The target is RibT, a protein from Lactobacillaceae.

RibT sequence: MLVKYRDDYEKTTMGLLSFLPDFHNMKHLKAEMDWYTDGSGRQMYLWRNNHNQFTGVVGFELEDQFVLIRLLVLSPQERNDSTRKAILDAVAELFPEKRVMGTIATTPMIMRWRNIDGH

Starting antibody Fv, numbered sequentially along each chain: VH: QVQLVQSGAEVKKPGASVKVSCKASGYTFIKHAINWMRQAPGQGLEWMGWILGLADDRTYADKFQGRVTFTLDTSISTAYMELSRLRSDDTAVYYCARTSVTRNGPYLKYWGQGTLVTVSS VL: DVVMTQSPLSLPVTLGQPASISCRSSQSLLESDGITLLHWYLQKPGQSPQLLIYLVSNRASGVPDRFSGSGSGTDFTLKISRVEAEDVGVYYCMQSTHLPKTFGQGTKLEIK

Backbone model:
Amino acid sequence: MLVKYRDDYEKTTMGLLSFLPDFHNMKHLKAEMDWYTDGSGRQMYLWRNNHNQFTGVVGFELEDQFVLIRLLVLSPQERNDSTRKAILDAVAELFPEKRVMGTIATTPMIMRWRNIDGH
Amino acid sequence: QVQLVQSGAEVKKPGASVKVSCKASGYTFIKHAINWMRQAPGQGLEWMGWILGLADDRTYADKFQGRVTFTLDTSISTAYMELSRLRSDDTAVYYCARTSVTRNGPYLKYWGQGTLVTVSS
Amino acid sequence: DVVMTQSPLSLPVTLGQPASISCRSSQSLLESDGITLLHWYLQKPGQSPQLLIYLVSNRASGVPDRFSGSGSGTDFTLKISRVEAEDVGVYYCMQSTHLPKTFGQGTKLEIK
Repeated sequence: MLVKYRDDYEKTTMGLLSFLPDFHNMKHLKAEMDWYTDGSGRQMYLWRNNHNQFTGVVGFELEDQFVLIRLLVLSPQERNDSTRKAILDAVAELFPEKRVMGTIATTPMIMRWRNIDGH
Repeated sequence: QVQLVQSGAEVKKPGASVKVSCKASGYTFIKHAINWMRQAPGQGLEWMGWILGLADDRTYADKFQGRVTFTLDTSISTAYMELSRLRSDDTAVYYCARTSVTRNGPYLKYWGQGTLVTVSS
Repeated sequence: DVVMTQSPLSLPVTLGQPASISCRSSQSLLESDGITLLHWYLQKPGQSPQLLIYLVSNRASGVPDRFSGSGSGTDFTLKISRVEAEDVGVYYCMQSTHLPKTFGQGTKLEIK
């Protein structure tokens, strides 16, 4: 299930984001965290699995007609299409009047998500 | 199983307000947006906006901004549309409809039966 | 606002014959991801609108396969391969790609 980021999740969130090579640098990681908290149109949610563990982070921007997925990071054991689909389905349900779209970097993931079930 | 049942017809005078209800059943009420449309007699459909409980979020079409208010009572799964400062050209059938979500985008499948509001002096 | 223009506005048809309704938008409804939020509704006499087709070409549950939708960009078509008496009513196209969401003026289908 998706849980909206709160400041008490900061260390857990930083730990998950550090699976991305760009965030091995603490200054880059802190800048990324600050960017999401700097404005109301930028949000992070944590993914909590069936064992009540935070195993993923999804970060996105809200636009009038769409939700722009900027990152989706999973811990290694949950790094699969089924978990990505569950997270993106949950994002779509949070914003039922918006379309879930990707950046240049995340578009391949979004297109795979749309095509797997043909909805 | 998804149903939207609207309140009954109303007759109002110019300058009054009207509040139309839309009671939902068969789904998790706060997770789906309720859209409002109207249809003047012999005319086409006009979108008025939507409201979403989960995010406490709403959008009004510019034409109605300042005159329309959408609210929810989540305890009874009911959406409300209130239109103020009524004019004779507000005479219409008012519809609620629930957004359905797909991975390719939203659409409106489930509609209420409509509520006739007549504004006359 | 995106203007949706339907043609024809009145469509008398003989039972069992095909029918075709055109819908044109004043702006492209195609997004960069290839998705087009263009839908078709039937409003039977005295009823609320019923969804027929969503996302250009997908039939809603319970809609007969004699109904089909097609088109892209600004030009869209609803086709009925064989008109039946239950098909009488007003057909609306509707776009939700752009805000405000907008409907066509309607096409009244009648049996000759």

Every structure and binding outcome here is computed rather than measured.

## Design 1: VH V101R and VL H98L

VH Val101 rests against RibT Ala92 and Pro96, while VL His98 only grazes RibT Gln65. Together, the replacements are predicted to strengthen binding, and this becomes the baseline for further changes. VH Arg101 keeps the packing and adds hydrogen bonds to the target backbone at Phe95, Pro96 and Lys98, while VL Leu98 stays peripheral. Those bonds may explain the gain, although neither replacement is tested alone.

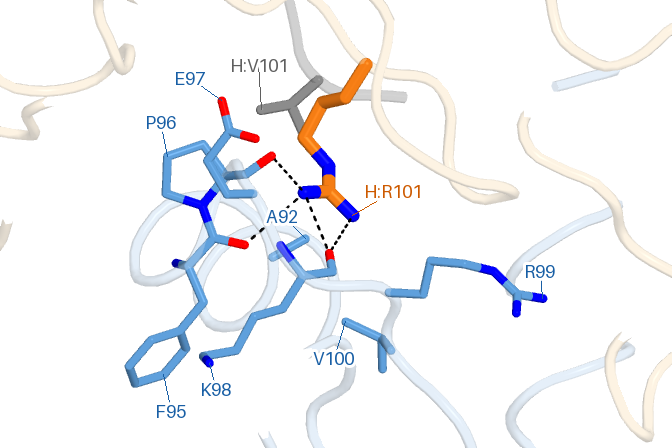
VH V101R near RibT Ala92 and Phe95 through Val100, with the old side chain gray, the new one orange and target residues blue. Only one of the repeated predictions is pictured each time, with dashes for its possible hydrogen bonds; some don't hold up in repeat predictions, and the text doesn't count them.

## Design 2: VH R103F

VH Arg103 forms a salt bridge with RibT Asp89, hydrogen bonds to the backbone of Trp113 and Ile116, and lies against Lys85, Trp113 and Arg114. Phenylalanine is predicted to destabilize the complex severely. The ring still touches Trp113 and Arg114 but cannot make the polar bonds, which suggests that packing alone is not enough here.

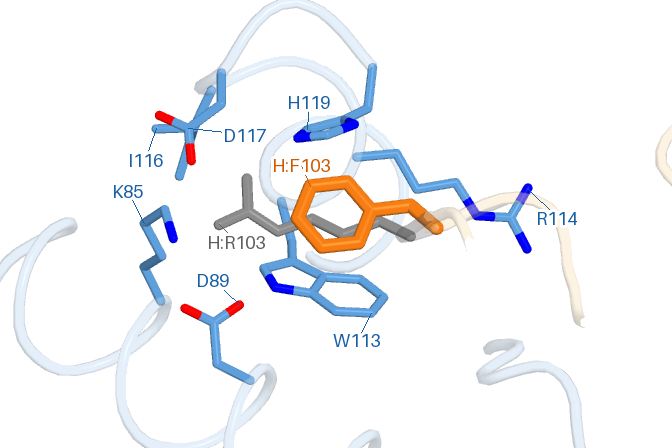
VH R103F beside RibT Asp89, Trp113, Arg114 and Ile116.

## Design 3: VH T99L and P106Q

Both original residues touch RibT Glu97, and VH Thr99 also hydrogen bonds to it. The pair is predicted to weaken binding. VH Leu99 contacts RibT Pro96 and Glu97 but has no hydroxyl to offer. VH Gln106 bonds to the target backbone at Pro96 and Lys98, while VH Arg101 loses its backbone bonds. The new polar contacts apparently fail to repay the lost ones.

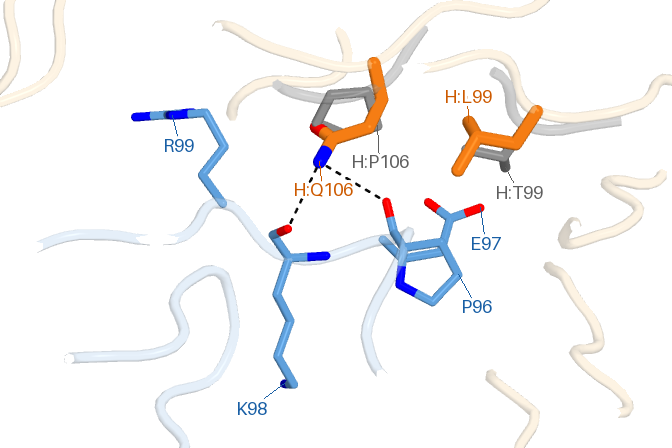
VH T99L and P106Q with RibT Pro96 through Arg99.

## Design 4: VH R101S

VH Arg101 touches RibT Ala92 and Pro96 and bonds to the backbone of Phe95, Pro96 and Lys98. With serine, predicted binding weakens. Only the Pro96 hydrogen bond remains, and VL Leu37 also loses contact with RibT Arg99. Serine is probably too short to span this target loop.

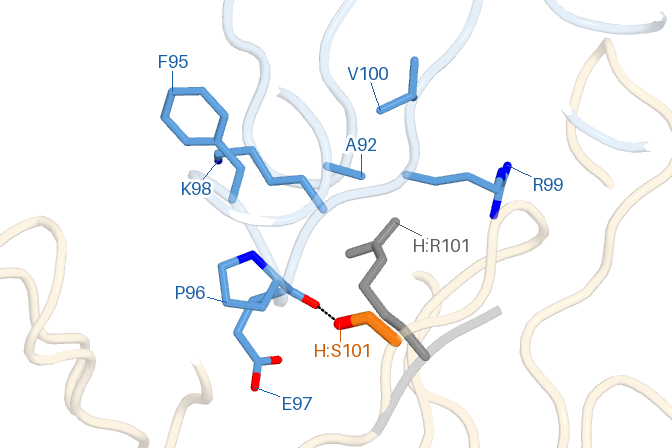
VH R101S next to RibT Ala92, Phe95, Pro96 and Lys98.

## Design 5: VH P106Y

VH Pro106 sits against RibT Glu97. This replacement is predicted to destabilize the complex. Tyrosine nevertheless touches RibT Glu97, Lys98 and Arg99 and hydrogen bonds to Gln65, so the contacts do not explain the result. Proline's rigid ring may help shape CDR-H3.

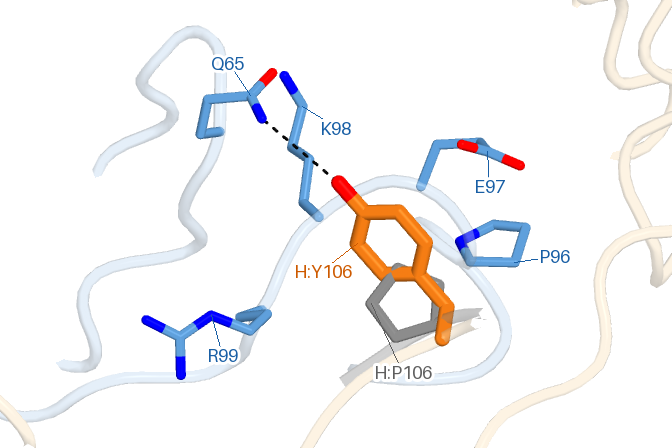
VH P106Y among RibT Gln65, Glu97, Lys98 and Arg99.

## Design 6: VH N35Y

In CDR-H1, VH Asn35 hydrogen bonds to RibT Glu97. Tyrosine is predicted to weaken binding greatly. The modelled complex is too uncertain to read contacts from, but a large ring plausibly crowds the space around the glutamate.

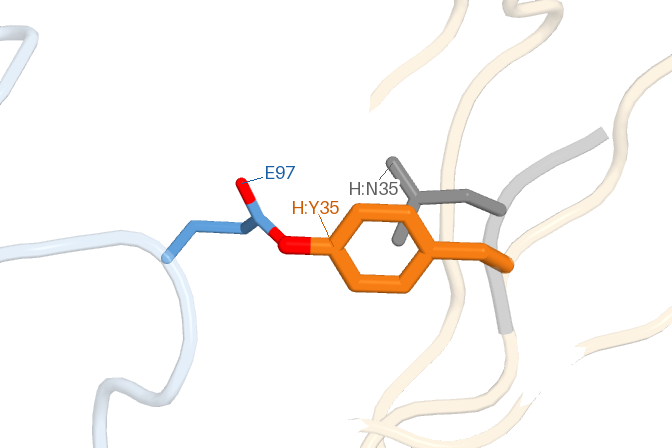
VH N35Y and RibT Glu97.

## Design 7: VH L52N

VH Leu52, in CDR-H2, leans on RibT Pro96. Asparagine is predicted to stabilize the complex and joins the baseline. It keeps that contact and hydrogen bonds to the backbone of RibT Leu94. VH Lys31 and Leu54 now reach RibT Glu93, and VH Ala55 meets RibT Phe95, although VH Arg101 leaves RibT Ala92. A small amide likely suits this exposed backbone and lets neighboring residues settle closer.

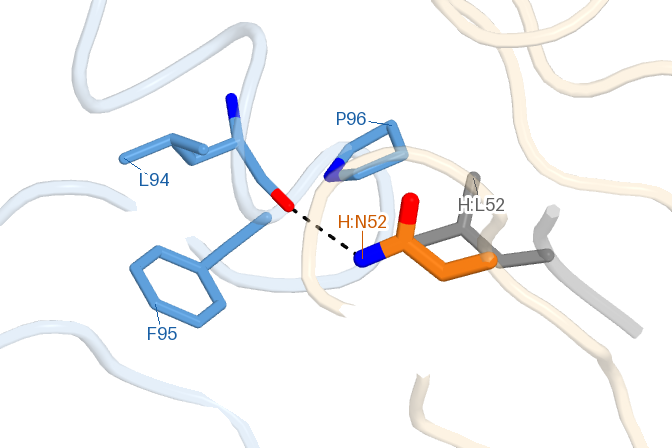
VH L52N facing RibT Leu94, Phe95 and Pro96.

## Design 8: VH W50H and A55F

In CDR-H2, VH Trp50 contacts RibT Glu97 and VH Ala55 contacts RibT Phe95. Changing both is predicted to weaken binding. VH His50 still touches Glu97 and VH Phe55 adds RibT Leu94, but VH Leu54 loses RibT Glu93. Less cover over the glutamate or excess bulk at VH position 55 could be responsible.

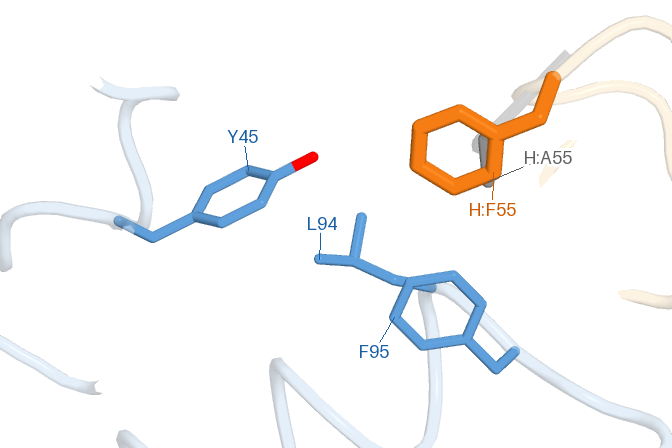
VH A55F near RibT Tyr45, Leu94 and Phe95.

## Design 9: VL L99K

VL Leu99, in CDR-L3, lies against RibT Gln65. Lysine is predicted to strengthen binding and is carried forward. It only brushes RibT Asp64 and Gln65, while VH Ala55 gains contact with RibT Leu94. Direct contacts explain little, though a positive charge near Asp64 may be favorable.

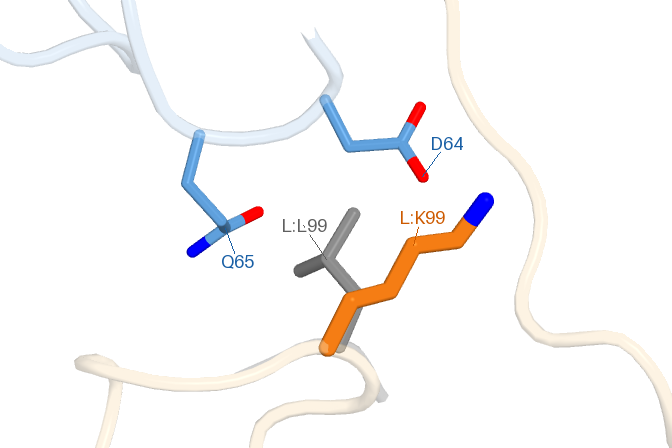
VL L99K beside RibT Asp64 and Gln65.

## Design 10: VH P106Y and VL E31A

VH Pro106 touches RibT Glu97, and VL Glu31, in CDR-L1, touches RibT Phe66. The combination is predicted to destabilize the complex sharply. VH Tyr106 spreads over RibT Glu97, Lys98 and Arg99, VL Ala31 hardly reaches the target, and VH Asn104 loses its backbone bond to Arg99. Tyrosine was already unfavorable alone, but on a different baseline, so the alanine's share is unclear.

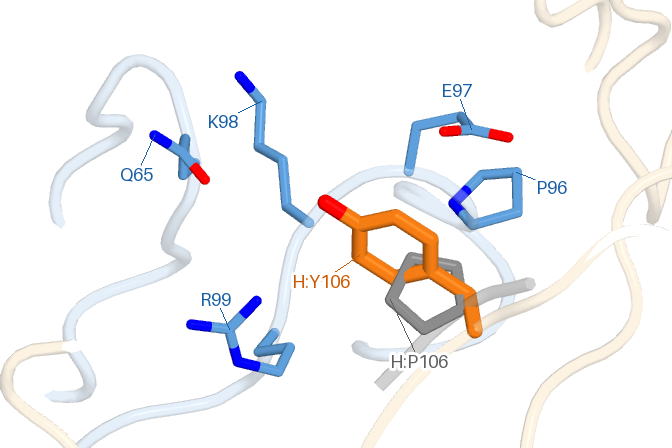
VH P106Y with RibT Gln65 and Pro96 through Arg99.

## Design 11: VH N35H

In the baseline, VH Asn35 still donates its hydrogen bond to RibT Glu97. Histidine is predicted to weaken binding by a wide margin. It keeps the bond and adds packing, so the contacts give no clear cause. Taken with the tyrosine result, this suggests that the site accepts a compact amide much more readily than a ring.

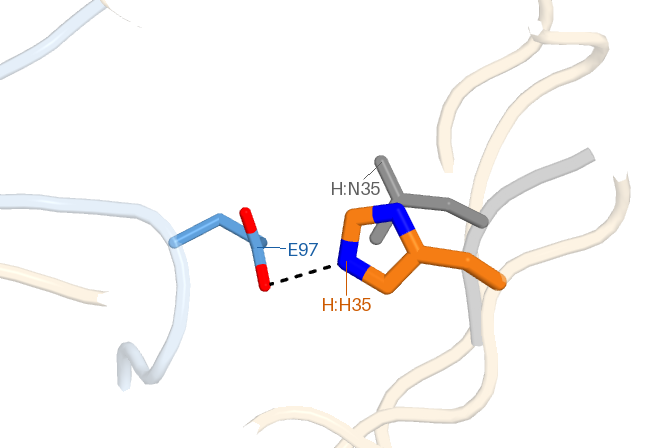
VH N35H next to RibT Glu97.

## Design 12: VH R103W and VL L37D

VH Arg103 pairs with RibT Asp89 and bonds to the target backbone, while VL Leu37 rests on RibT Arg99. These replacements are predicted to destabilize the complex greatly. VH Trp103 merely touches RibT Arg114 and His119, and VL Asp37 forms a salt bridge with Arg99. Losing the arginine's polar bonds is the likely cost, as in design 2, although the aspartate's own effect is unknown.

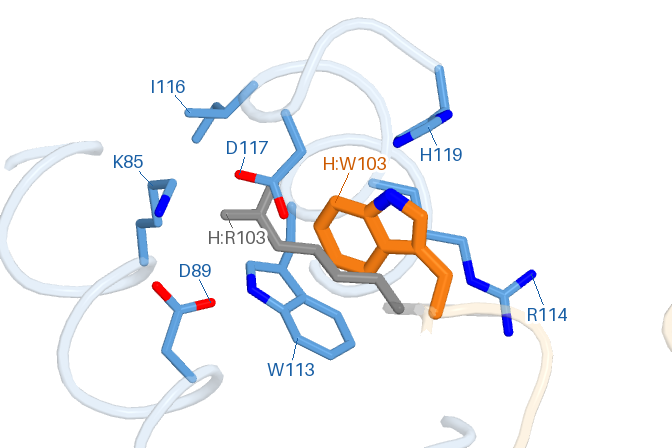
VH R103W among RibT Asp89, Trp113, Arg114 and His119.

## Design 13: VH A33I and N104L

VH Ala33 touches RibT Pro96, and the backbone of VH Asn104 hydrogen bonds to RibT Arg99. Predicted binding weakens drastically with this pair. No reliable arrangement of the complex emerges. Isoleucine may overfill the space beside Pro96, but the two effects cannot be separated.

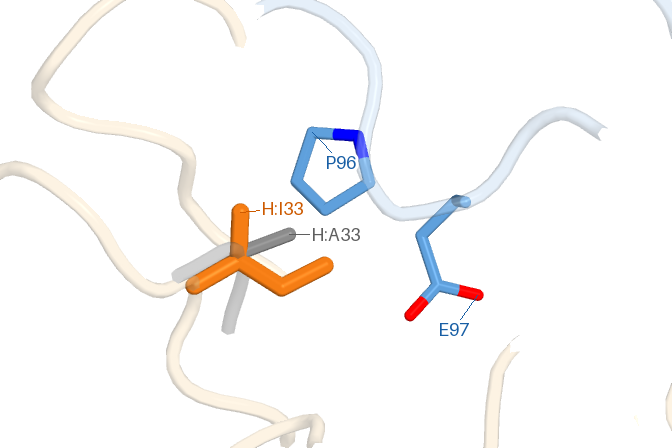
VH A33I near RibT Pro96 and Glu97.

## Design 14: VH N104I

VH Asn104, in CDR-H3, meets RibT Arg99 through its own backbone. Isoleucine is predicted to leave binding essentially unchanged, so the baseline stays. The hydrogen bond gives way to packing against RibT Arg114, perhaps an even trade. This tolerance hints that VH A33I was the larger problem in design 13.

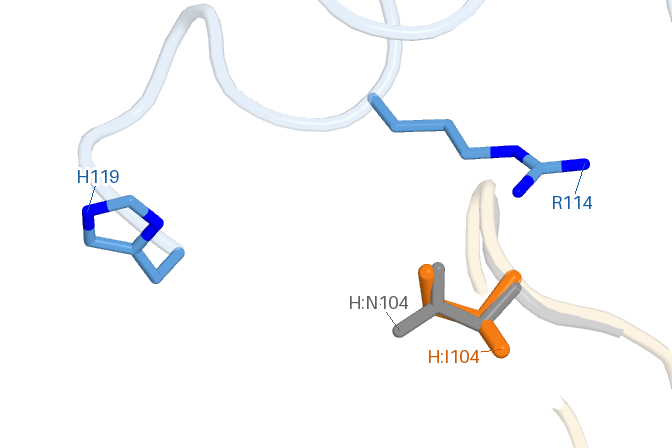
VH N104I beside RibT Arg114 and His119.

## What the predictions favor

The best of the series is design 9, which carries VH L52N and V101R with VL H98L and L99K. It is predicted to bind far more strongly than the starting Fv.

Its sequence: VH: QVQLVQSGAEVKKPGASVKVSCKASGYTFIKHAINWMRQAPGQGLEWMGWINGLADDRTYADKFQGRVTFTLDTSISTAYMELSRLRSDDTAVYYCARTSRTRNGPYLKYWGQGTLVTVSS VL: DVVMTQSPLSLPVTLGQPASISCRSSQSLLESDGITLLHWYLQKPGQSPQLLIYLVSNRASGVPDRFSGSGSGTDFTLKISRVEAEDVGVYYCMQSTLKPKTFGQGTKLEIK

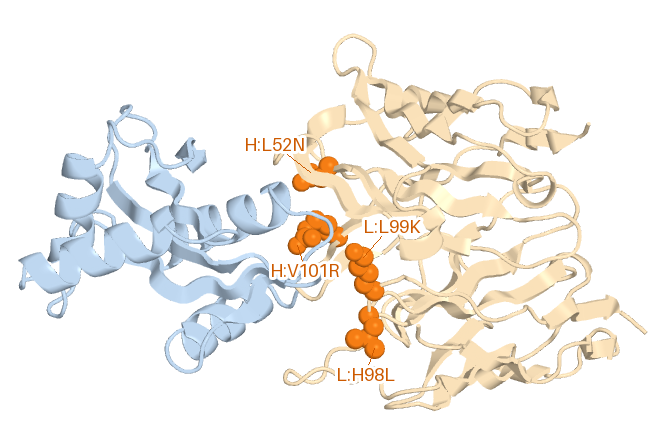
The whole final complex, with RibT pale blue, the Fv pale orange and side chains that differ from the start as orange spheres.

The predictions favor a close, polar fit around RibT Leu94 through Arg99. Target Glu97 takes hydrogen bonds from compact VH Asn35 and Thr99 and a salt bridge from VL Lys101, with VH Trp50 and Pro106 alongside. Nearby, VH position 52 prefers asparagine to leucine. VH position 101 prefers arginine to serine, although its backbone bonds come and go between models and are absent from the final one.

Charge pairing also appears important. VH position 103 favors arginine, which reaches RibT Asp89 and the nearby backbone, and VL position 99 favors lysine near RibT Asp64. VL Asp33, never varied here, pairs with RibT Arg99 and Arg114.

The models argue against aromatic rings at VH positions 35, 103 and 106, even where a ring adds contacts. Extra bulk at VH positions 33, 55 and 99 also warrants caution, though that evidence comes only from paired replacements.